# A nanobody against a bacterial carrier domain-containing protein

Target sequence: MDIQEKIRKFLCEYFIVEQNLDNDASFLESGIVDSTGVLELVLFAEETFGIQVDDHDVIPDNFDSVNQLAAYIARKQREATSESVSIQEHAISC

Starting nanobody, numbered sequentially along the chain: EVQLVESGGRLVRTGGSLRLSCAASGFTSGLSYIGWFRQAPGKEREVVAAIFSSRDKLWHADFVKGRFTISRDNAKNTVYLQMNSLKPEDTAVYYCAAVRRPSVASFEYYWGQGTQVTVSS

Backbone model:
Amino acid sequence: MDIQEKIRKFLCEYFIVEQNLDNDASFLESGIVDSTGVLELVLFAEETFGIQVDDHDVIPDNFDSVNQLAAYIARKQREATSESVSIQEHAISC
Amino acid sequence: EVQLVESGGRLVRTGGSLRLSCAASGFTSGLSYIGWFRQAPGKEREVVAAIFSSRDKLWHADFVKGRFTISRDNAKNTVYLQMNSLKPEDTAVYYCAAVRRPSVASFEYYWGQGTQVTVSS
């Protein structure tokens, strides 16, 4: 299940979102996510994808649509993967 | 299981300052965050600030950024909200809440009774 599908599943299960929500539709303008819901999205993202959401990243550019959140998550995963590969290279050089 | 008691709410003048306290007791392990919410009459409840258990990450709503600061004293199991430059729009009942995540798609909220903050013009 890809990142967008996991996000949509969470929205349907917790926020009771219609299945036809556009991936670019604004969460705030649609009334789907209130101020409390932003924090719940942060918890969901960290636990489901194993990323760390930085304080400064909790902004509409990253959290106001399925696509924006998916792009943010993918970027954070790539950063973690690059760090892990670098660490693995050093560890292998016994 | 988690019990929260707020205190410190009172009447203050515009431009004034106030510190709210939220004392936590009971079973506090496994909380995802503790935060401050507010609700003005006839309005929806809104989150003001939070401290996440992971890395003590702090979050503040944009409408209070630079004016309100959330902090924690772990020795006292107490979370604070320092409110500066208060405006009449800040008049509300302020609630402390703790959130636990029993599963991926569920959130359990534990609420205090609330403390009234009134800001006069």

All structures and outcomes here were predicted by computation, and none was measured in an assay.

## CDR2 and its neighbours

The predicted effect of p.Arg55Asn/p.Leu58Thr on binding was a reduction against the template (the best design so far, here the starting one). Binder Arg55 had hydrogen-bonded to target Gln52, while binder Leu58 only grazed target Asp55. The candidate could not be placed reliably, so its contacts remained unknown.

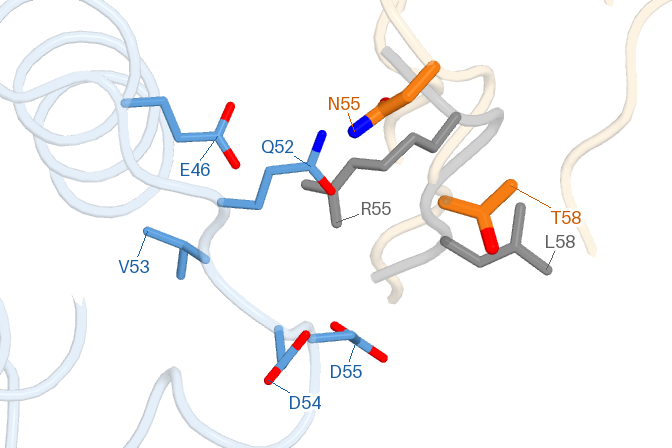
The p.Arg55Asn/p.Leu58Thr replacements, with old side chains in gray, new ones in orange, and target residues including Gln52 and Asp55 in blue. Here and below, any dashes link polar atoms that lie close in one sampled model; a bond that most other predictions lack is treated as absent in the text.

With p.Tyr33Ile/p.Trp59Gly, the binder was expected to bind far less tightly. Its Tyr33 had rested on target Leu39 and Leu43, and its Trp59 on target Leu39 and Val58. No dependable complex emerged, perhaps because removing both rings uncovered too much hydrophobic surface.

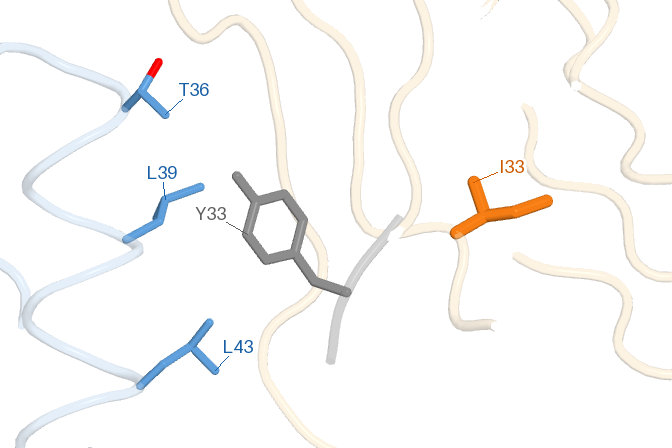
The p.Tyr33Ile replacement, overlaid on the template's pose, near target Thr36, Leu39 and Leu43.

In the model, p.Arg55Tyr/p.Lys57Met made the binder stickier toward the target, and this candidate became the template. Binder Tyr55 lay against target Glu46 and Gln52, where arginine had hydrogen-bonded to the latter. At binder position 57, lysine's salt bridge to target Glu46 and hydrogen bond to the target Val53 backbone gave way to packing on target Asp54 and Asp55. Binder Ser54 now hydrogen-bonded to target Glu46, which, with the broader packing, may have repaid those losses.

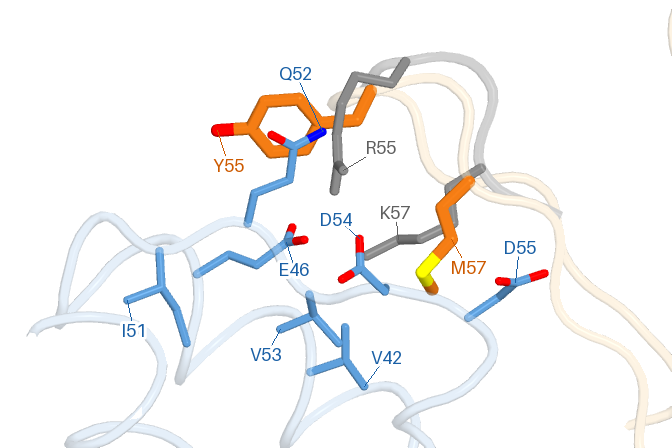
The p.Arg55Tyr/p.Lys57Met replacements near target Glu46, Gln52, Asp54 and Asp55.

The p.Phe52Arg/p.Met57Arg candidate looked like a worse binder than the template in prediction. The arginines formed salt bridges with target Glu46 and Asp54, respectively, but binder position 52 lost target Leu39 and Val42, and binder Ser54 and Tyr55 let go of target Glu46. Charge pairing apparently could not compensate.

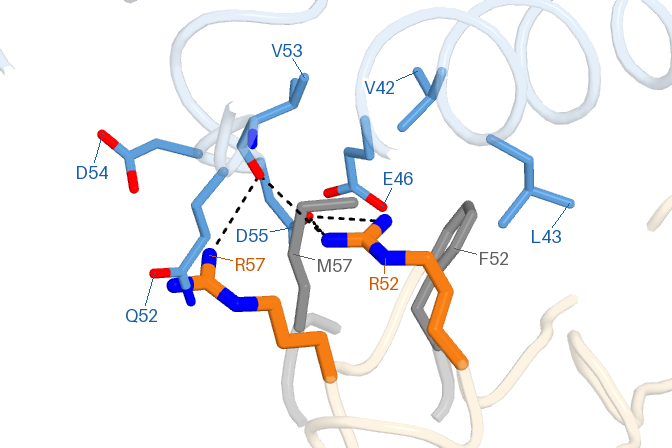
The p.Phe52Arg/p.Met57Arg replacements near target Val42, Glu46 and Asp54.

In this binder, p.Ser54Lys/p.Asp56Gly boosted predicted binding, and both replacements were kept. Binder Lys54 hydrogen-bonded to the backbone of target Glu46, the residue serine had also engaged, while binder Tyr55 reached target Ile51 and the target Gly50 backbone. Binder position 56 had no lasting contact before or after. Glycine may have relaxed the loop, or the more positive charge may have suited this acidic surface.

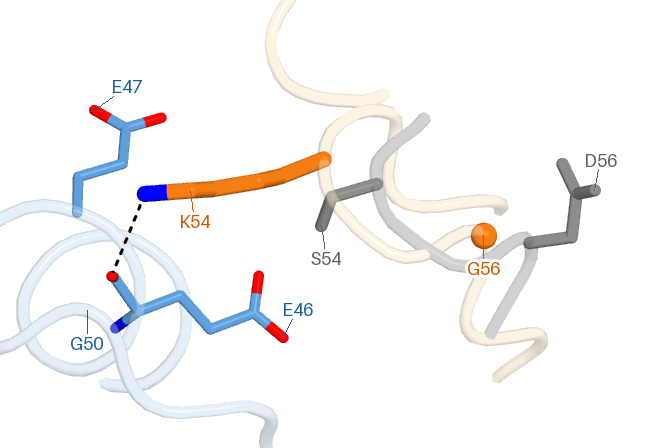
The p.Ser54Lys/p.Asp56Gly replacements near target Glu46, Glu47 and Gly50.

Introduced into the template, p.Tyr33Val/p.Ser53Thr produced a computed gain in binding and was carried forward. Binder Val33 kept tyrosine's contact with target Leu43 but not Leu39, and neither side chain at binder position 53 touched the target consistently. Binder Phe37 gained target Leu39 and binder Trp59 gained target Val38, suggesting that the two surfaces had settled together differently.

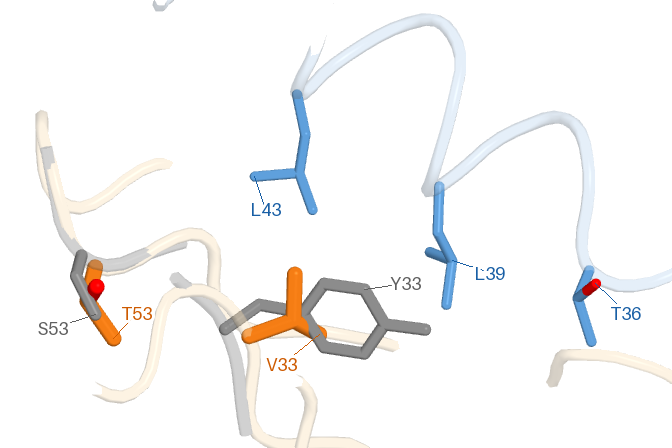
The p.Tyr33Val/p.Ser53Thr replacements near target Thr36, Leu39 and Leu43.

## The aromatic residues of CDR2 and CDR3

The predicted effect of p.Trp59Leu/p.Phe107Asn on binding was a large reduction. Binder Trp59 had covered target Val38 and Val58, and binder Phe107 had nestled among target Phe10, Tyr14, Glu40 and Leu43. The new arrangement was uncertain, but a small, polar asparagine seemed poorly suited to that largely hydrophobic site.

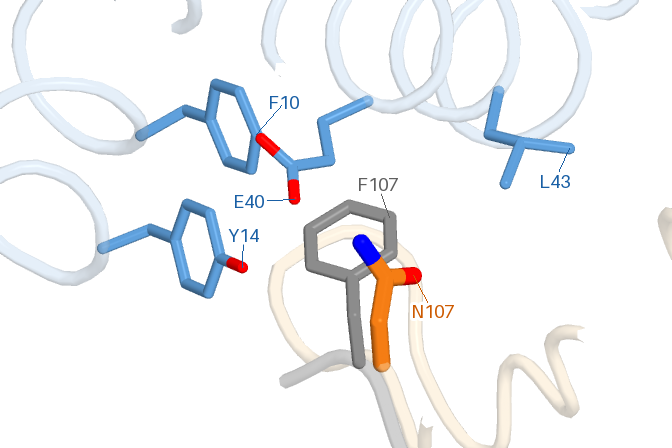
The p.Phe107Asn replacement, overlaid on the template's pose, near target Phe10, Tyr14, Glu40 and Leu43.

With p.Phe52Met/p.Tyr109Met, the binder was expected to bind much less tightly. Its Phe52 had covered target Leu39, Val42 and Leu43, while its Tyr109 had touched target Thr36 and hydrogen-bonded to target Glu40. Methionine offers neither a flat ring nor a hydroxyl, which may explain why no convincing complex formed.

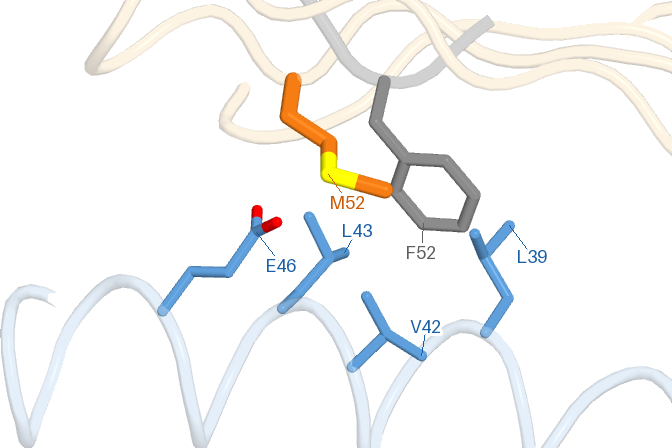
The p.Phe52Met replacement near target Leu39, Val42 and Leu43.

As modelled, p.Phe52Asn/p.Phe107Met left the binder far less sticky toward the target. Both rings had pressed against target Leu43 and nearby hydrophobic residues. The new contacts were unresolved, and the loss could not be assigned to either replacement alone.

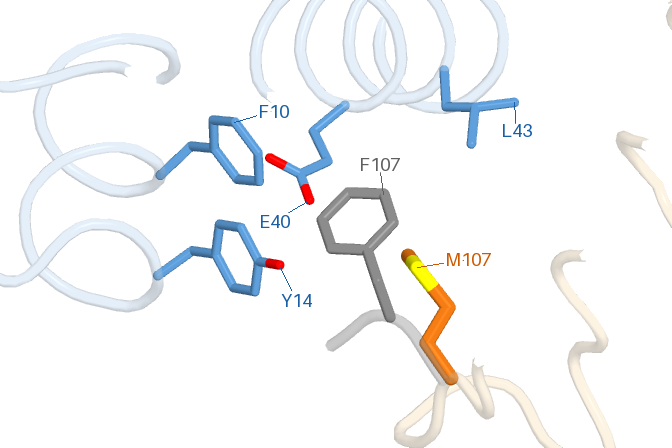
The p.Phe107Met replacement, overlaid on the template's pose, near target Phe10, Tyr14 and Leu43.

The p.Phe52Leu/p.Met57Ser candidate was predicted to be a worse binder than the template. Binder Leu52 retained target Val42 and Leu43 but traded target Leu39 for Glu46. Binder Ser57 hydrogen-bonded to that glutamate, abandoning methionine's packing along target Val53, Asp54 and Asp55. Binder Phe37 and Trp59 also lost their hold on target Leu39 and Val38, so new contacts elsewhere apparently fell short.

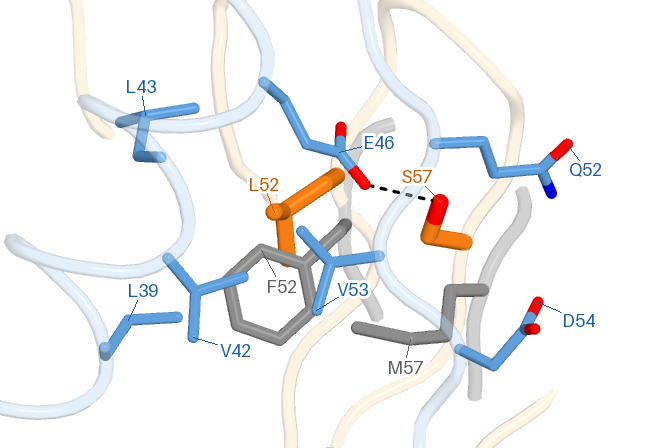
The p.Phe52Leu/p.Met57Ser replacements near target Leu39, Glu46 and Val53.

In this binder, p.Phe52Leu/p.Tyr55Val sharply reduced computed binding. Besides the ring at position 52, the binder lost the tyrosine spanning target Glu46, Ile51 and Gln52. Valine was probably too short to cover them, though no trustworthy structure showed this.

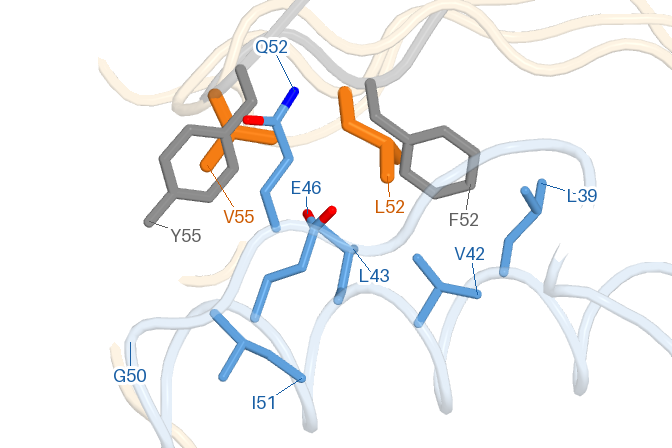
The p.Phe52Leu/p.Tyr55Val replacements near target Leu43, Glu46, Ile51 and Gln52.

Introduced into the template, p.Ser32Thr/p.Tyr109Arg produced a large predicted loss in binding. Binder Ser32 had touched target Leu43, and binder Tyr109 had lain across target Thr36 and Glu40. Arginine could in principle have paired with that glutamate, yet the candidate found no reliable position.

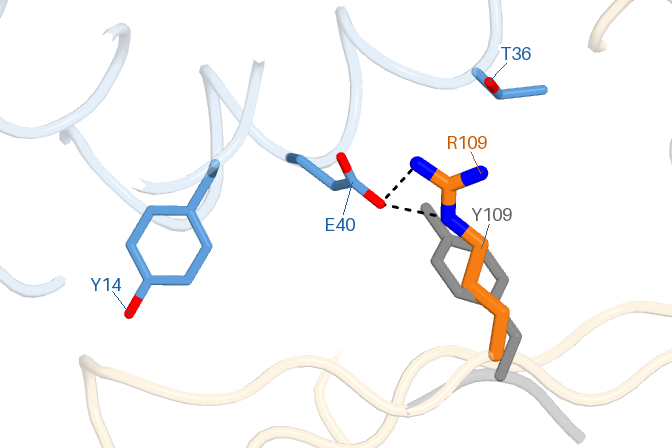
The p.Tyr109Arg replacement near target Tyr14, Thr36 and Glu40.

The computed effect of p.Phe52Leu/p.Tyr109Arg on binding was a steep reduction. The binder's rings against target Leu39 and Glu40 were both gone, and the complex was poorly defined. Each replacement had appeared in other weakened candidates, but never alone.

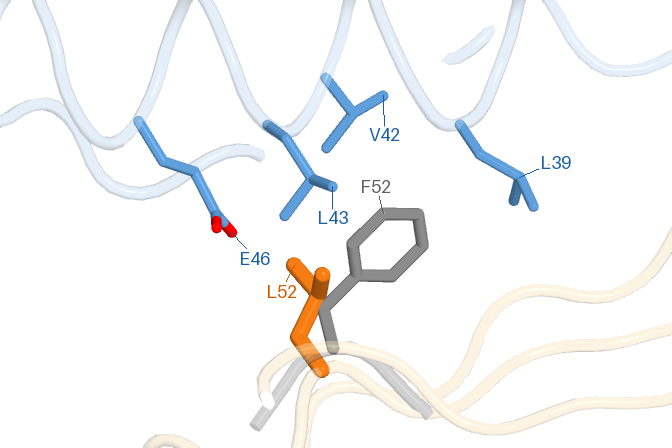
The p.Phe52Leu replacement, overlaid on the template's pose, near target Leu39, Val42 and Leu43.

## Around target Leu43, Glu46 and Glu47

With p.Val99Ile/p.Ala105Gly, the binder was expected to bind about as tightly, so the template stayed. Both original residues had merely brushed the target. Binder Ile99 now reached target Leu39, and the binder's Gly105 backbone hydrogen-bonded to target Tyr14. The contacts did not explain why no gain followed.

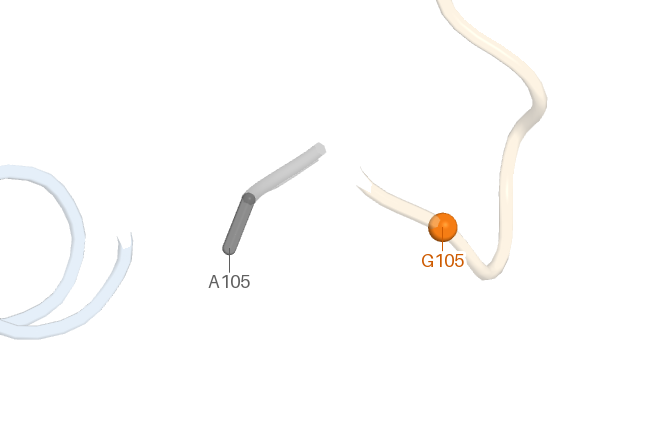
The p.Ala105Gly replacement, with the old binder overlaid on the new pose and no target residue close enough to draw.

In prediction, p.Ser32Trp/p.Ala50Ile rendered the binder much less sticky toward the target. Binder Ser32 had sat against target Leu43, and binder Ala50 just within reach of target Leu39. The bulkier side chains may have crowded the helix, although their placement was uncertain.

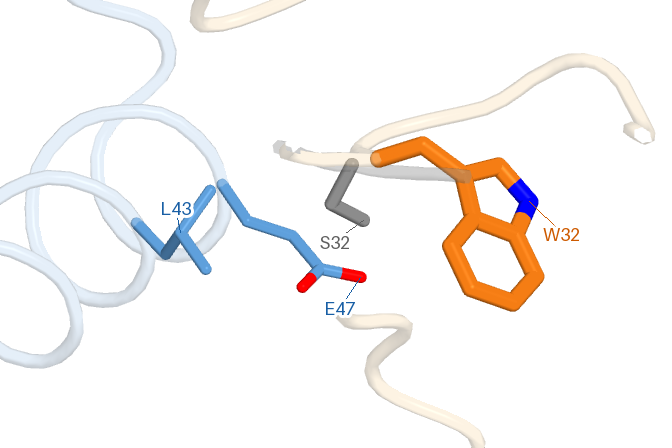
The p.Ser32Trp replacement near target Leu43 and Glu47.

The modelled p.Phe52Tyr/p.Arg101Met candidate looked like neither a better nor a worse binder than the template, and was not adopted. Binder Tyr52 preserved the ring's contacts with target Leu39, Val42 and Leu43. Binder Met101 still lay against target Leu43 and Glu47, without arginine's hydrogen bond and salt bridge. Binder Lys54 took over the bridge to target Glu47, possibly compensating.

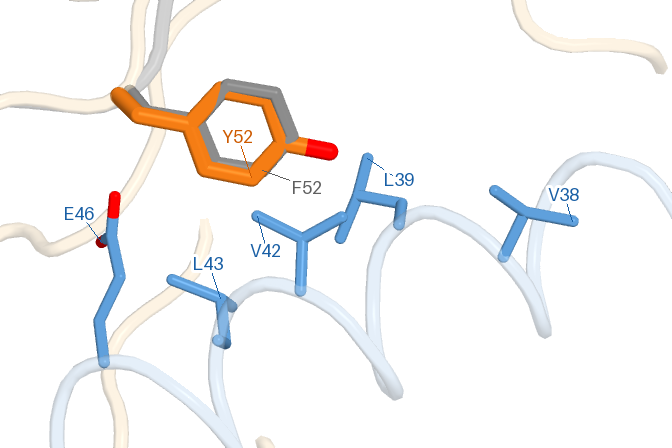
The p.Phe52Tyr replacement near target Leu39, Val42 and Leu43.

In this binder, p.Lys54Ser/p.Met57Ser greatly reduced predicted binding. In the current template, binder Lys54 only skimmed target Glu46 and Glu47, whereas binder Met57 lay along target Val53 to Asp55. The serines hydrogen-bonded to target Glu47 and Glu46, respectively, which seemingly could not offset the lost packing and positive charge.

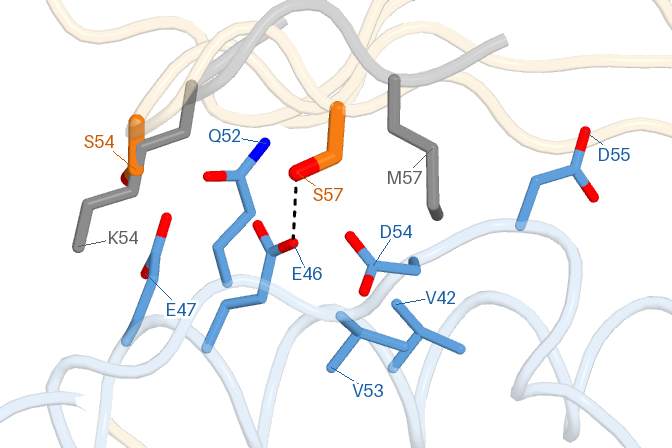
The p.Lys54Ser/p.Met57Ser replacements near target Glu46, Glu47 and Val53 to Asp55.

## The whole interface

The best design carried p.Tyr33Val/p.Ser53Thr/p.Ser54Lys/p.Arg55Tyr/p.Asp56Gly/p.Lys57Met. It was predicted to bind far better than the starting nanobody, with moderate confidence in its interface.

Final sequence: EVQLVESGGRLVRTGGSLRLSCAASGFTSGLSVIGWFRQAPGKEREVVAAIFTKYGMLWHADFVKGRFTISRDNAKNTVYLQMNSLKPEDTAVYYCAAVRRPSVASFEYYWGQGTQVTVSS

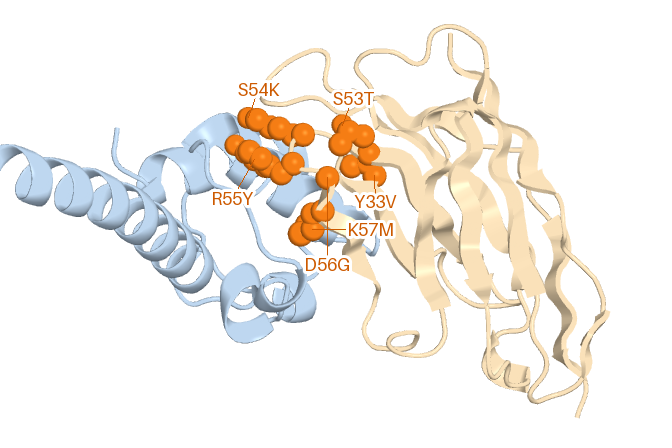
The final complex, with the target in pale blue, the binder in pale orange and the changed side chains as orange spheres.

The predictions favored aromatic rings around the target helix bearing Leu39 and Leu43: binder Phe52 (or possibly tyrosine), Trp59, Phe107 and Tyr109, the last hydrogen-bonding to target Glu40. Along target Ile51 to Asp55, they favored broad packing by binder Tyr55 and Met57, in a loop containing Lys54 and Gly56. They also favored binder Val33 together with Thr53, and the best design kept binder Arg101 paired with target Glu47.

They disfavored removing those rings, adding bulk at binder positions 32 and 50 together, and trading the packing at binder positions 52 and 57 for salt bridges or serine hydrogen bonds. Because replacements always came in pairs, each single-position preference remained an inference.